Scientist: Histidine stands out at this site on a bacterial ATPase, appearing in both its loops and its helix. The target sequence is: MKIAIPTAQGKLAMHFGHCETFTLIDVADQTITTTEEVQAPPHEPGLLPRWLGEKGVSHIIAGGMGQHAQQLFGNQNINVIVGAPAETASELVTRYLAGDLTTGINLCDH

The starting design is a helical minibinder of 85 residues: SPDLARMSDEELEEYFLRLALSYYPGREERVRRAFAYALELLRRGRSAEEVLRELVRRFGAGADVYDIYDWLAEMREEIERRRAQ

How are mutations in the binder judged?

Colleague: All structures and binding changes are computed rather than measured, reflecting how a structure prediction model rates each variant's interface. Each variant is compared with the best design so far, the template.

Scientist: What does R27Q+A63I+I68V do? A63, on helix 4, rests against target G66 and C108, loop residue R27 grazes target L107, and I68 has no steady partner.

Colleague: It is predicted to destabilize the complex greatly. The binder can no longer be placed reliably. Isoleucine may be too bulky beside the target's glycine, though the three mutations can't be separated.

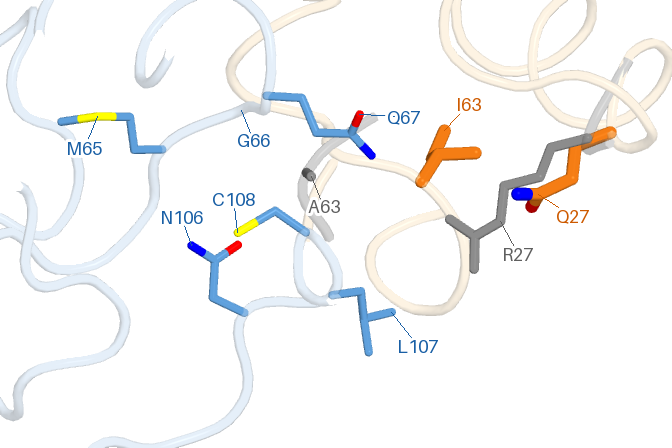
A63I and R27Q are laid onto the earlier pose, with old side chains gray, new ones orange, and target residues including G66, L107 and C108 blue. Dashes in these pictures mark polar contacts in a single prediction; only those that persist from model to model count as bonds in the text.

Scientist: And W71F? That helix 4 tryptophan lies against target H68 and hydrogen-bonds to it.

Colleague: Predicted affinity is higher, and this becomes the template. F71 keeps the contact without the hydrogen bond, while binder L52 gains contact with target M14. A smaller ring may let the binder settle more comfortably.

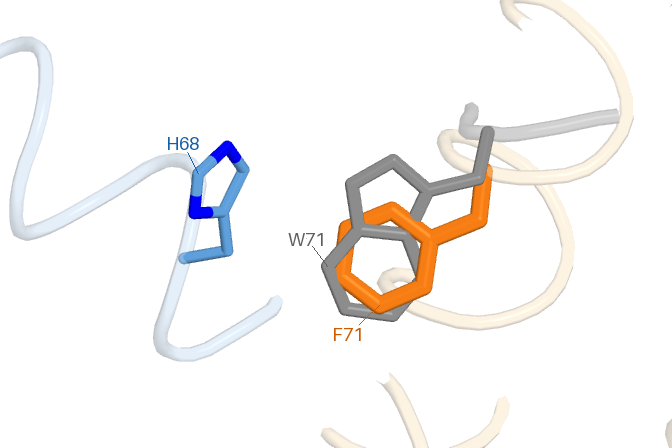
W71F is shown beside target H68.

Scientist: What about V51I, at a helix 3 position with no lasting target contact?

Colleague: It is predicted to be harmless but no help, so the template stays. Isoleucine doesn't engage the target either, and its extra carbon seems easily accommodated.

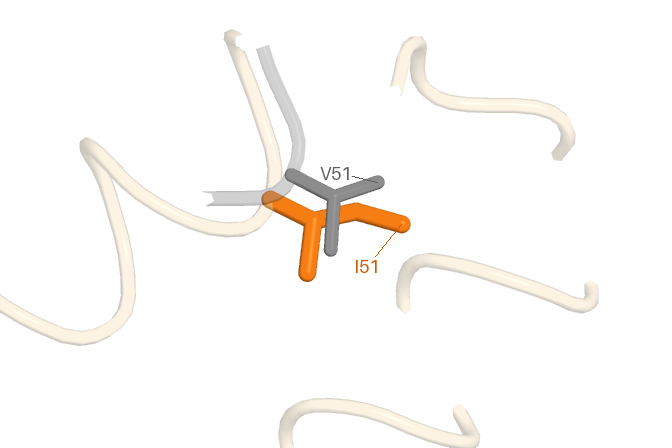
V51I is shown with no target residue close enough to draw.

Scientist: In this template, A63 only brushes target M65, G66, Q67, N106 and L107. How does A63H fare?

Colleague: The calculation disfavors it. H63 meets target Q67, and binder E77 reaches target H43, yet added contact doesn't mean a better fit. The ring probably crowds a spot where the target backbone passes close.

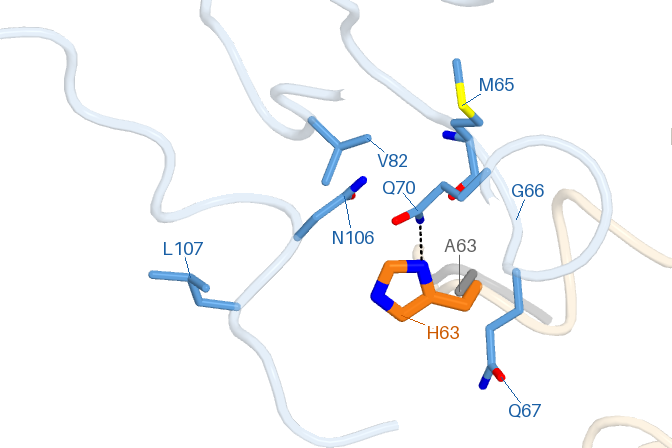
A63H is shown with target residues including G66, Q67 and N106.

Scientist: What of L52I+G60S+A63M? Besides that same alanine, it changes L52, which touches target M14 and H15 from helix 3, and G60, a loop residue without a target partner.

Colleague: The predicted effect is negative. M63 contacts target G66 and Q67, but I52 loses target M14, and binder Y69 loses target H18. Either bulk at 63 or altered branching at 52 could be responsible.

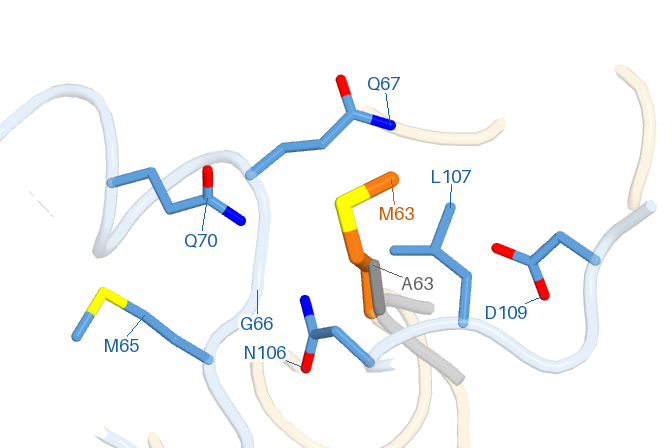
A63M is shown with target residues including M65, G66 and Q67.

Scientist: Y69, on helix 4, leans on target H18 and hydrogen-bonds to it. What happens with Y69F?

Colleague: Predicted affinity is about the same, and the template keeps tyrosine. F69 touches target H15 and H18, suggesting that the ring is enough without its hydroxyl.

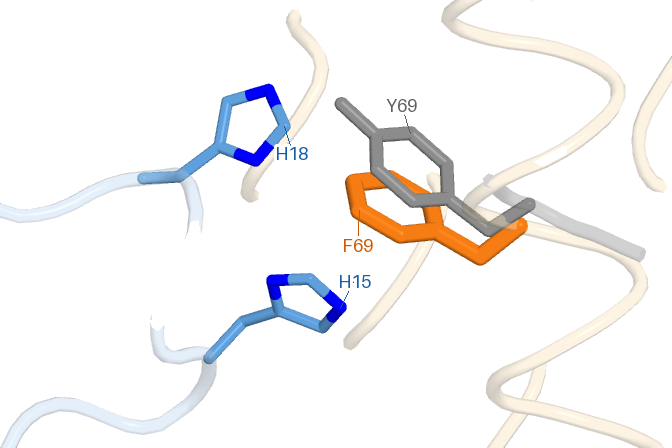
Y69F is shown with target H15 and H18.

Scientist: Suppose it comes as E29A+Y69F+L72A. Neither E29 on helix 2 nor L72 on helix 4 has steady contact with the target.

Colleague: That combination is predicted to stabilize the complex, and all three mutations carry forward. F69 again meets both histidines. Binder A48 now touches target H18, R53 reaches target M14, and Y66 hydrogen-bonds to that methionine's backbone. Since Y69F alone is neutral, one or both alanines probably contribute, perhaps by changing how the helices sit together.

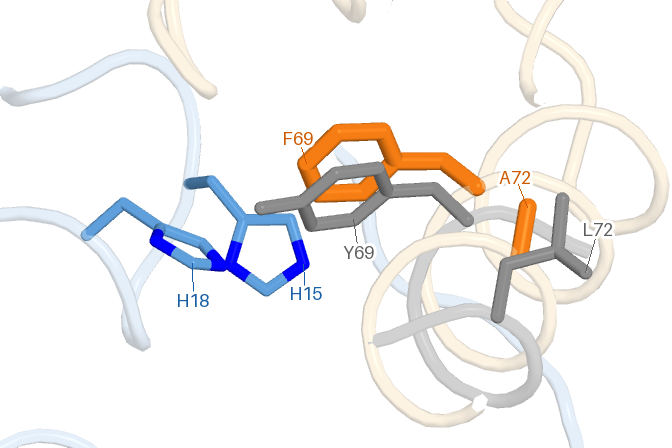
Y69F and L72A are shown with target H15 and H18.

Scientist: How about Y24N+Y37F+I68V? Loop residue Y24 touches and hydrogen-bonds to target Q67, while Y37 on helix 2 and I68 on helix 4 have no regular target partners.

Colleague: The calculation favors it, making it the new template. N24 only skims target Q67, and binder Y23 loses hydrogen bonds to target H68 and Q71. However, binder A63 settles against target G66 and Q67, and binder D67 also gains contact with Q67. Smaller side chains may let helix 4 approach more closely, though no single mutation can take the credit.

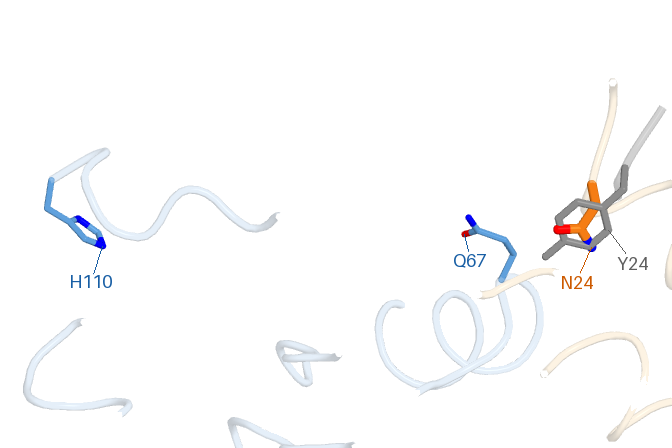
Y24N is shown with target Q67 and H110.

Scientist: Consider Y23W+D67N+E77F. Y23, on helix 1, lies against target Q67 and H68. D67 touches target G66 and Q67 and hydrogen-bonds to the backbone of Q67 and H68. E77 hardly reaches target H43.

Colleague: Predicted affinity is much lower. W23 adds target Q71, F77 spreads over target H43, E44 and P45, and N67 keeps the backbone bonds. But binder V56 loses target M14, Y66 loses its bond there, and A63 leaves target G66. The larger rings may pull the binder askew. Aspartate's charge may also matter, since exposed backbone NH groups at the start of a helix suit an anion.

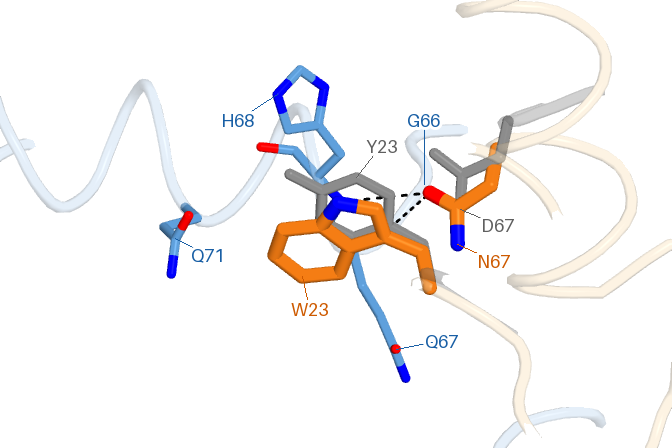
D67N and Y23W are shown with target G66, Q67, H68 and Q71.

Scientist: And Y66F+D67P+F71Y? Alongside that aspartate, Y66 bonds to the target M14 backbone and lies against H15, G64 and M65, while F71 touches target H68.

Colleague: This is predicted to be very harmful. No dependable binding arrangement emerges. Proline probably distorts helix 4 while removing aspartate's hydrogen bonds, and F66 lacks the tyrosine's bonding hydroxyl.

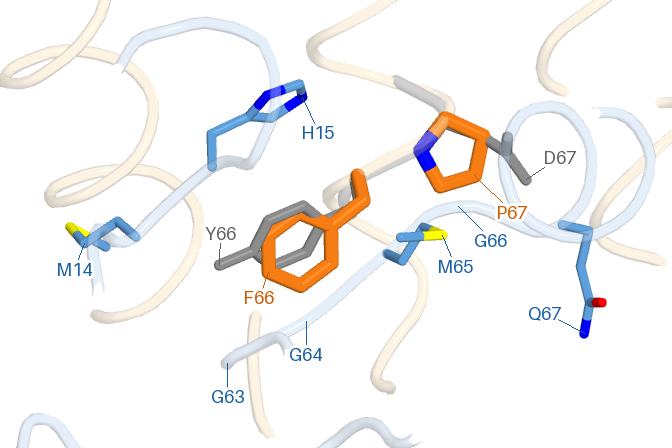
Y66F and D67P are laid onto the earlier pose near target residues including M14, H15 and Q67.

Scientist: What does R53K+F69I+D70E do? R53 touches target M14, F69 meets target H15 and H18, and D70 hydrogen-bonds to H15.

Colleague: It is predicted to destabilize the complex. K53 keeps its contact, but I69 just grazes target H15, E70 switches its bond to target H68, and binder Y66 also loses H15. Stripping partners from that histidine is a plausible cause.

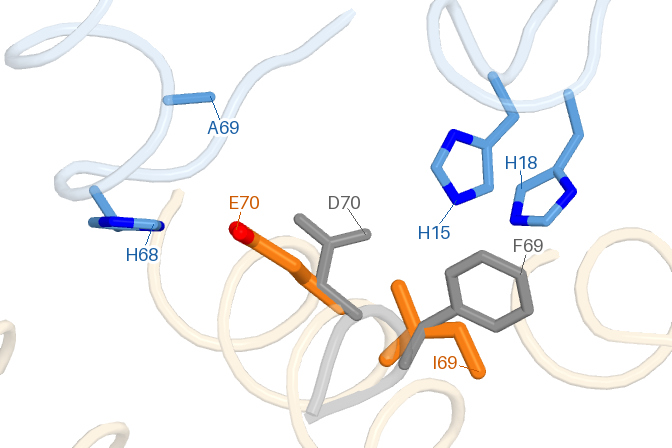
D70E and F69I are shown with target H15, H18, H68 and A69.

Scientist: What about D9E, on helix 1, where the aspartate makes no consistent target contact?

Colleague: The predicted effect is neutral, and it isn't kept. E9 also stays out of the interface, as seems reasonable for so conservative a change. Binder Y23 gains a hydrogen bond to target Q71 without evident benefit.

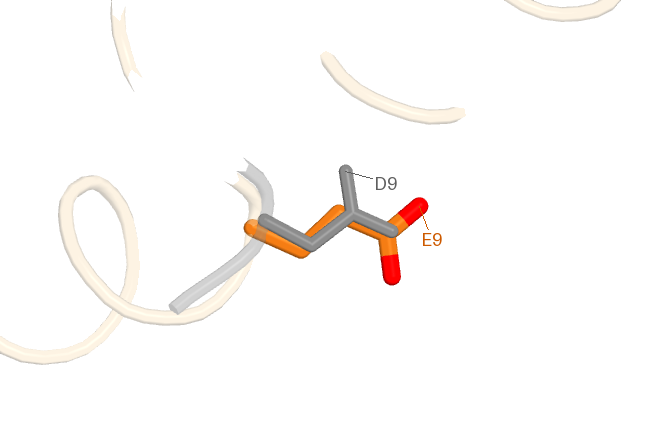
D9E is shown with no target residue near enough to draw.

Scientist: How does L17F+A63V+F71W fare? L17 on helix 1 has no target partner, A63 sits against target G66 and Q67, and F71 against target H68.

Colleague: It is strongly disfavored by the calculation. The binder shifts, and although W71 still meets target H68, neither V63 nor F17 holds a target contact. Binder V56 loses target M14, and D67 no longer rests on target Q67. This fits the earlier preference for smaller residues at 63 and 71, without isolating either.

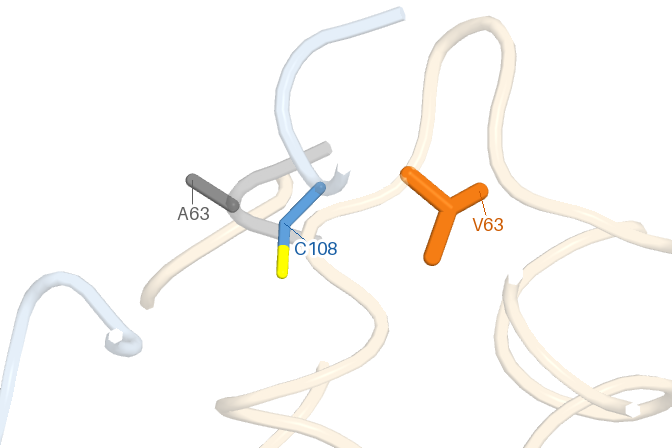
A63V is shown near target C108, with the old binder laid onto the new pose.

Scientist: And L52K, replacing the leucine against target M14 and H15?

Colleague: Predicted affinity falls sharply. The calculation finds no convincing placement for the binder. Leucine probably supplies a nonpolar surface for the methionine, where burying lysine's charge would be costly.

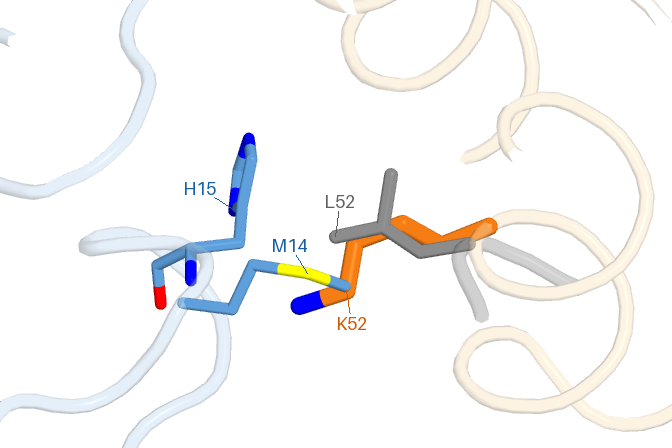
L52K is shown with target M14 and H15.

Scientist: What happens with A29E+V56I+F69Y? A29 is off the interface, V56 on helix 3 touches target M14, and F69 meets target H15 and H18.

Colleague: Predicted affinity is essentially unchanged, so the template stands. I56 keeps its contact, Y69 meets both histidines and bonds to target H18, and E29 finds no partner. Restoring 29 and 69 without cost hints that L72A matters in the earlier gain, though V56I clouds the comparison.

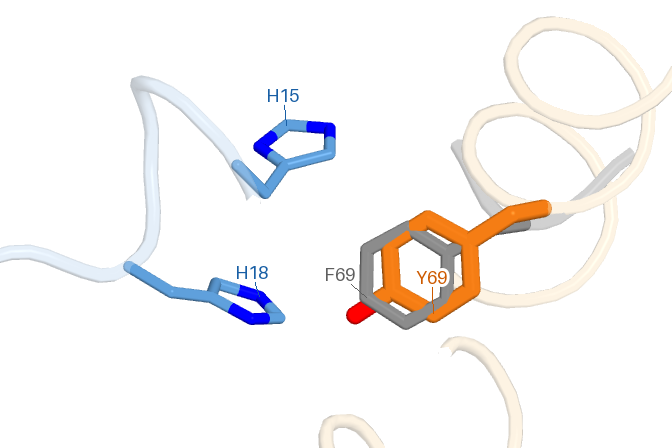
F69Y is shown with target H15 and H18.

Scientist: What of Y23Q+A48Y+E74V? Y23 covers target Q67 and H68, A48 on helix 3 now just brushes target H18, and E74 on helix 4 touches target P45.

Colleague: The predicted effect is strongly negative. Q23 retains only target H68, while Y48 lies against target H18 and V74 keeps P45. Losing the ring at 23 may contribute, but these contacts don't explain so large a drop.

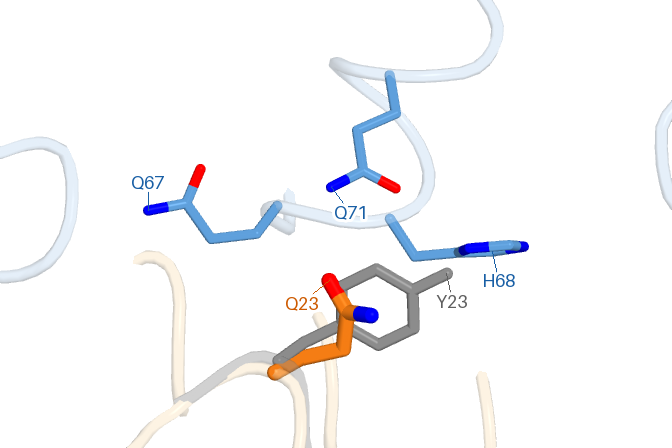
Y23Q is shown with target Q67, H68 and Q71.

Scientist: And Y66R+D67N+E74G? Y66 bonds to the target backbone at M14, D67 does so at Q67 and H68, and E74 touches target P45.

Colleague: It is predicted to destabilize the complex severely. The binder's position is too uncertain to read contacts. All three mutations make helix 4 more positive, and glycine can loosen a helix, so several causes are plausible.

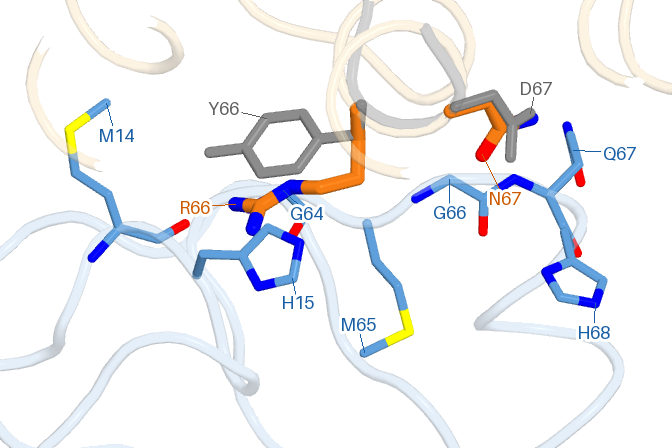
Y66R and D67N are laid onto the earlier pose near target residues including M14, H15, Q67 and H68.

Scientist: How about Y23F+L52I+V56P? Y23 touches target Q67 and H68, L52 target M14 and H15, and V56 that same methionine.

Colleague: The calculation disfavors it heavily. F23 keeps its contacts, but I52 and P56 both lose target M14, as does binder Y66's hydrogen bond. Proline probably disturbs helix 3, and isoleucine at 52 again seems poorly shaped to reach the methionine.

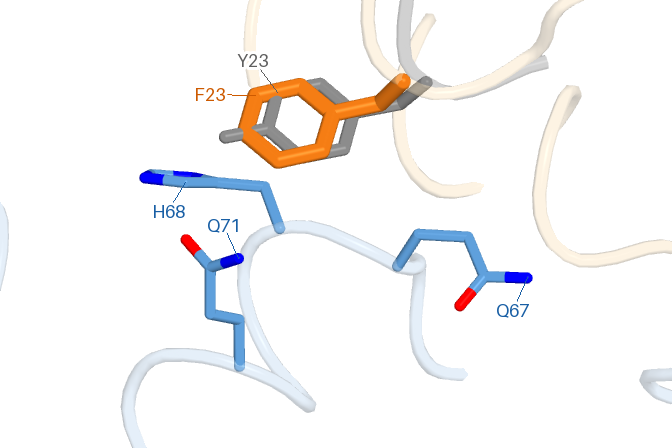
Y23F is shown with target Q67, H68 and Q71.

Scientist: Which design comes out best overall?

Colleague: The template carrying Y24N+E29A+Y37F+I68V+Y69F+W71F+L72A, which has a confidently modelled interface and much higher predicted affinity than the start. Its sequence is: SPDLARMSDEELEEYFLRLALSYNPGREARVRRAFAFALELLRRGRSAEEVLRELVRRFGAGADVYDVFDFAAEMREEIERRRAQ

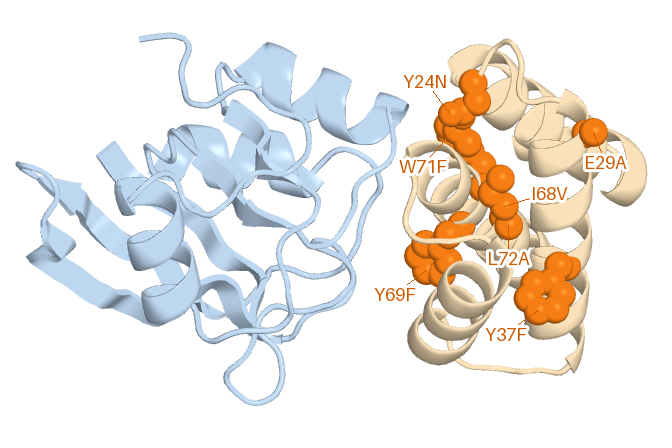
The whole final complex is shown with the target pale blue, the binder pale orange, and side chains that differ from the start as orange spheres.

Scientist: So what does this target want from a binder?

Colleague: The predictions favor a close-fitting helix 4, with a small alanine at 63 against target G66 and Q67, tyrosine at 66 bonding to the target M14 backbone, and aspartate at 67 capping the target helix. For the target's histidines, they favor aspartate at 70 for H15, phenylalanine or tyrosine at 69 for H15 and H18, and phenylalanine over tryptophan at 71 for H68.

On helix 3, they favor leucine at 52 and valine or isoleucine at 56 around target M14, with R53 alongside. An aromatic ring at 23 covers target Q67 and H68, and binder E74 meets target P45. The evidence is most direct at 52, 63, 69 and 71, since the other interface positions change only in combinations.

The predictions argue against bulk at 63, positive charge at 52, proline in the contacting helices, and new peripheral contacts gained at the expense of those around target M14 and H15.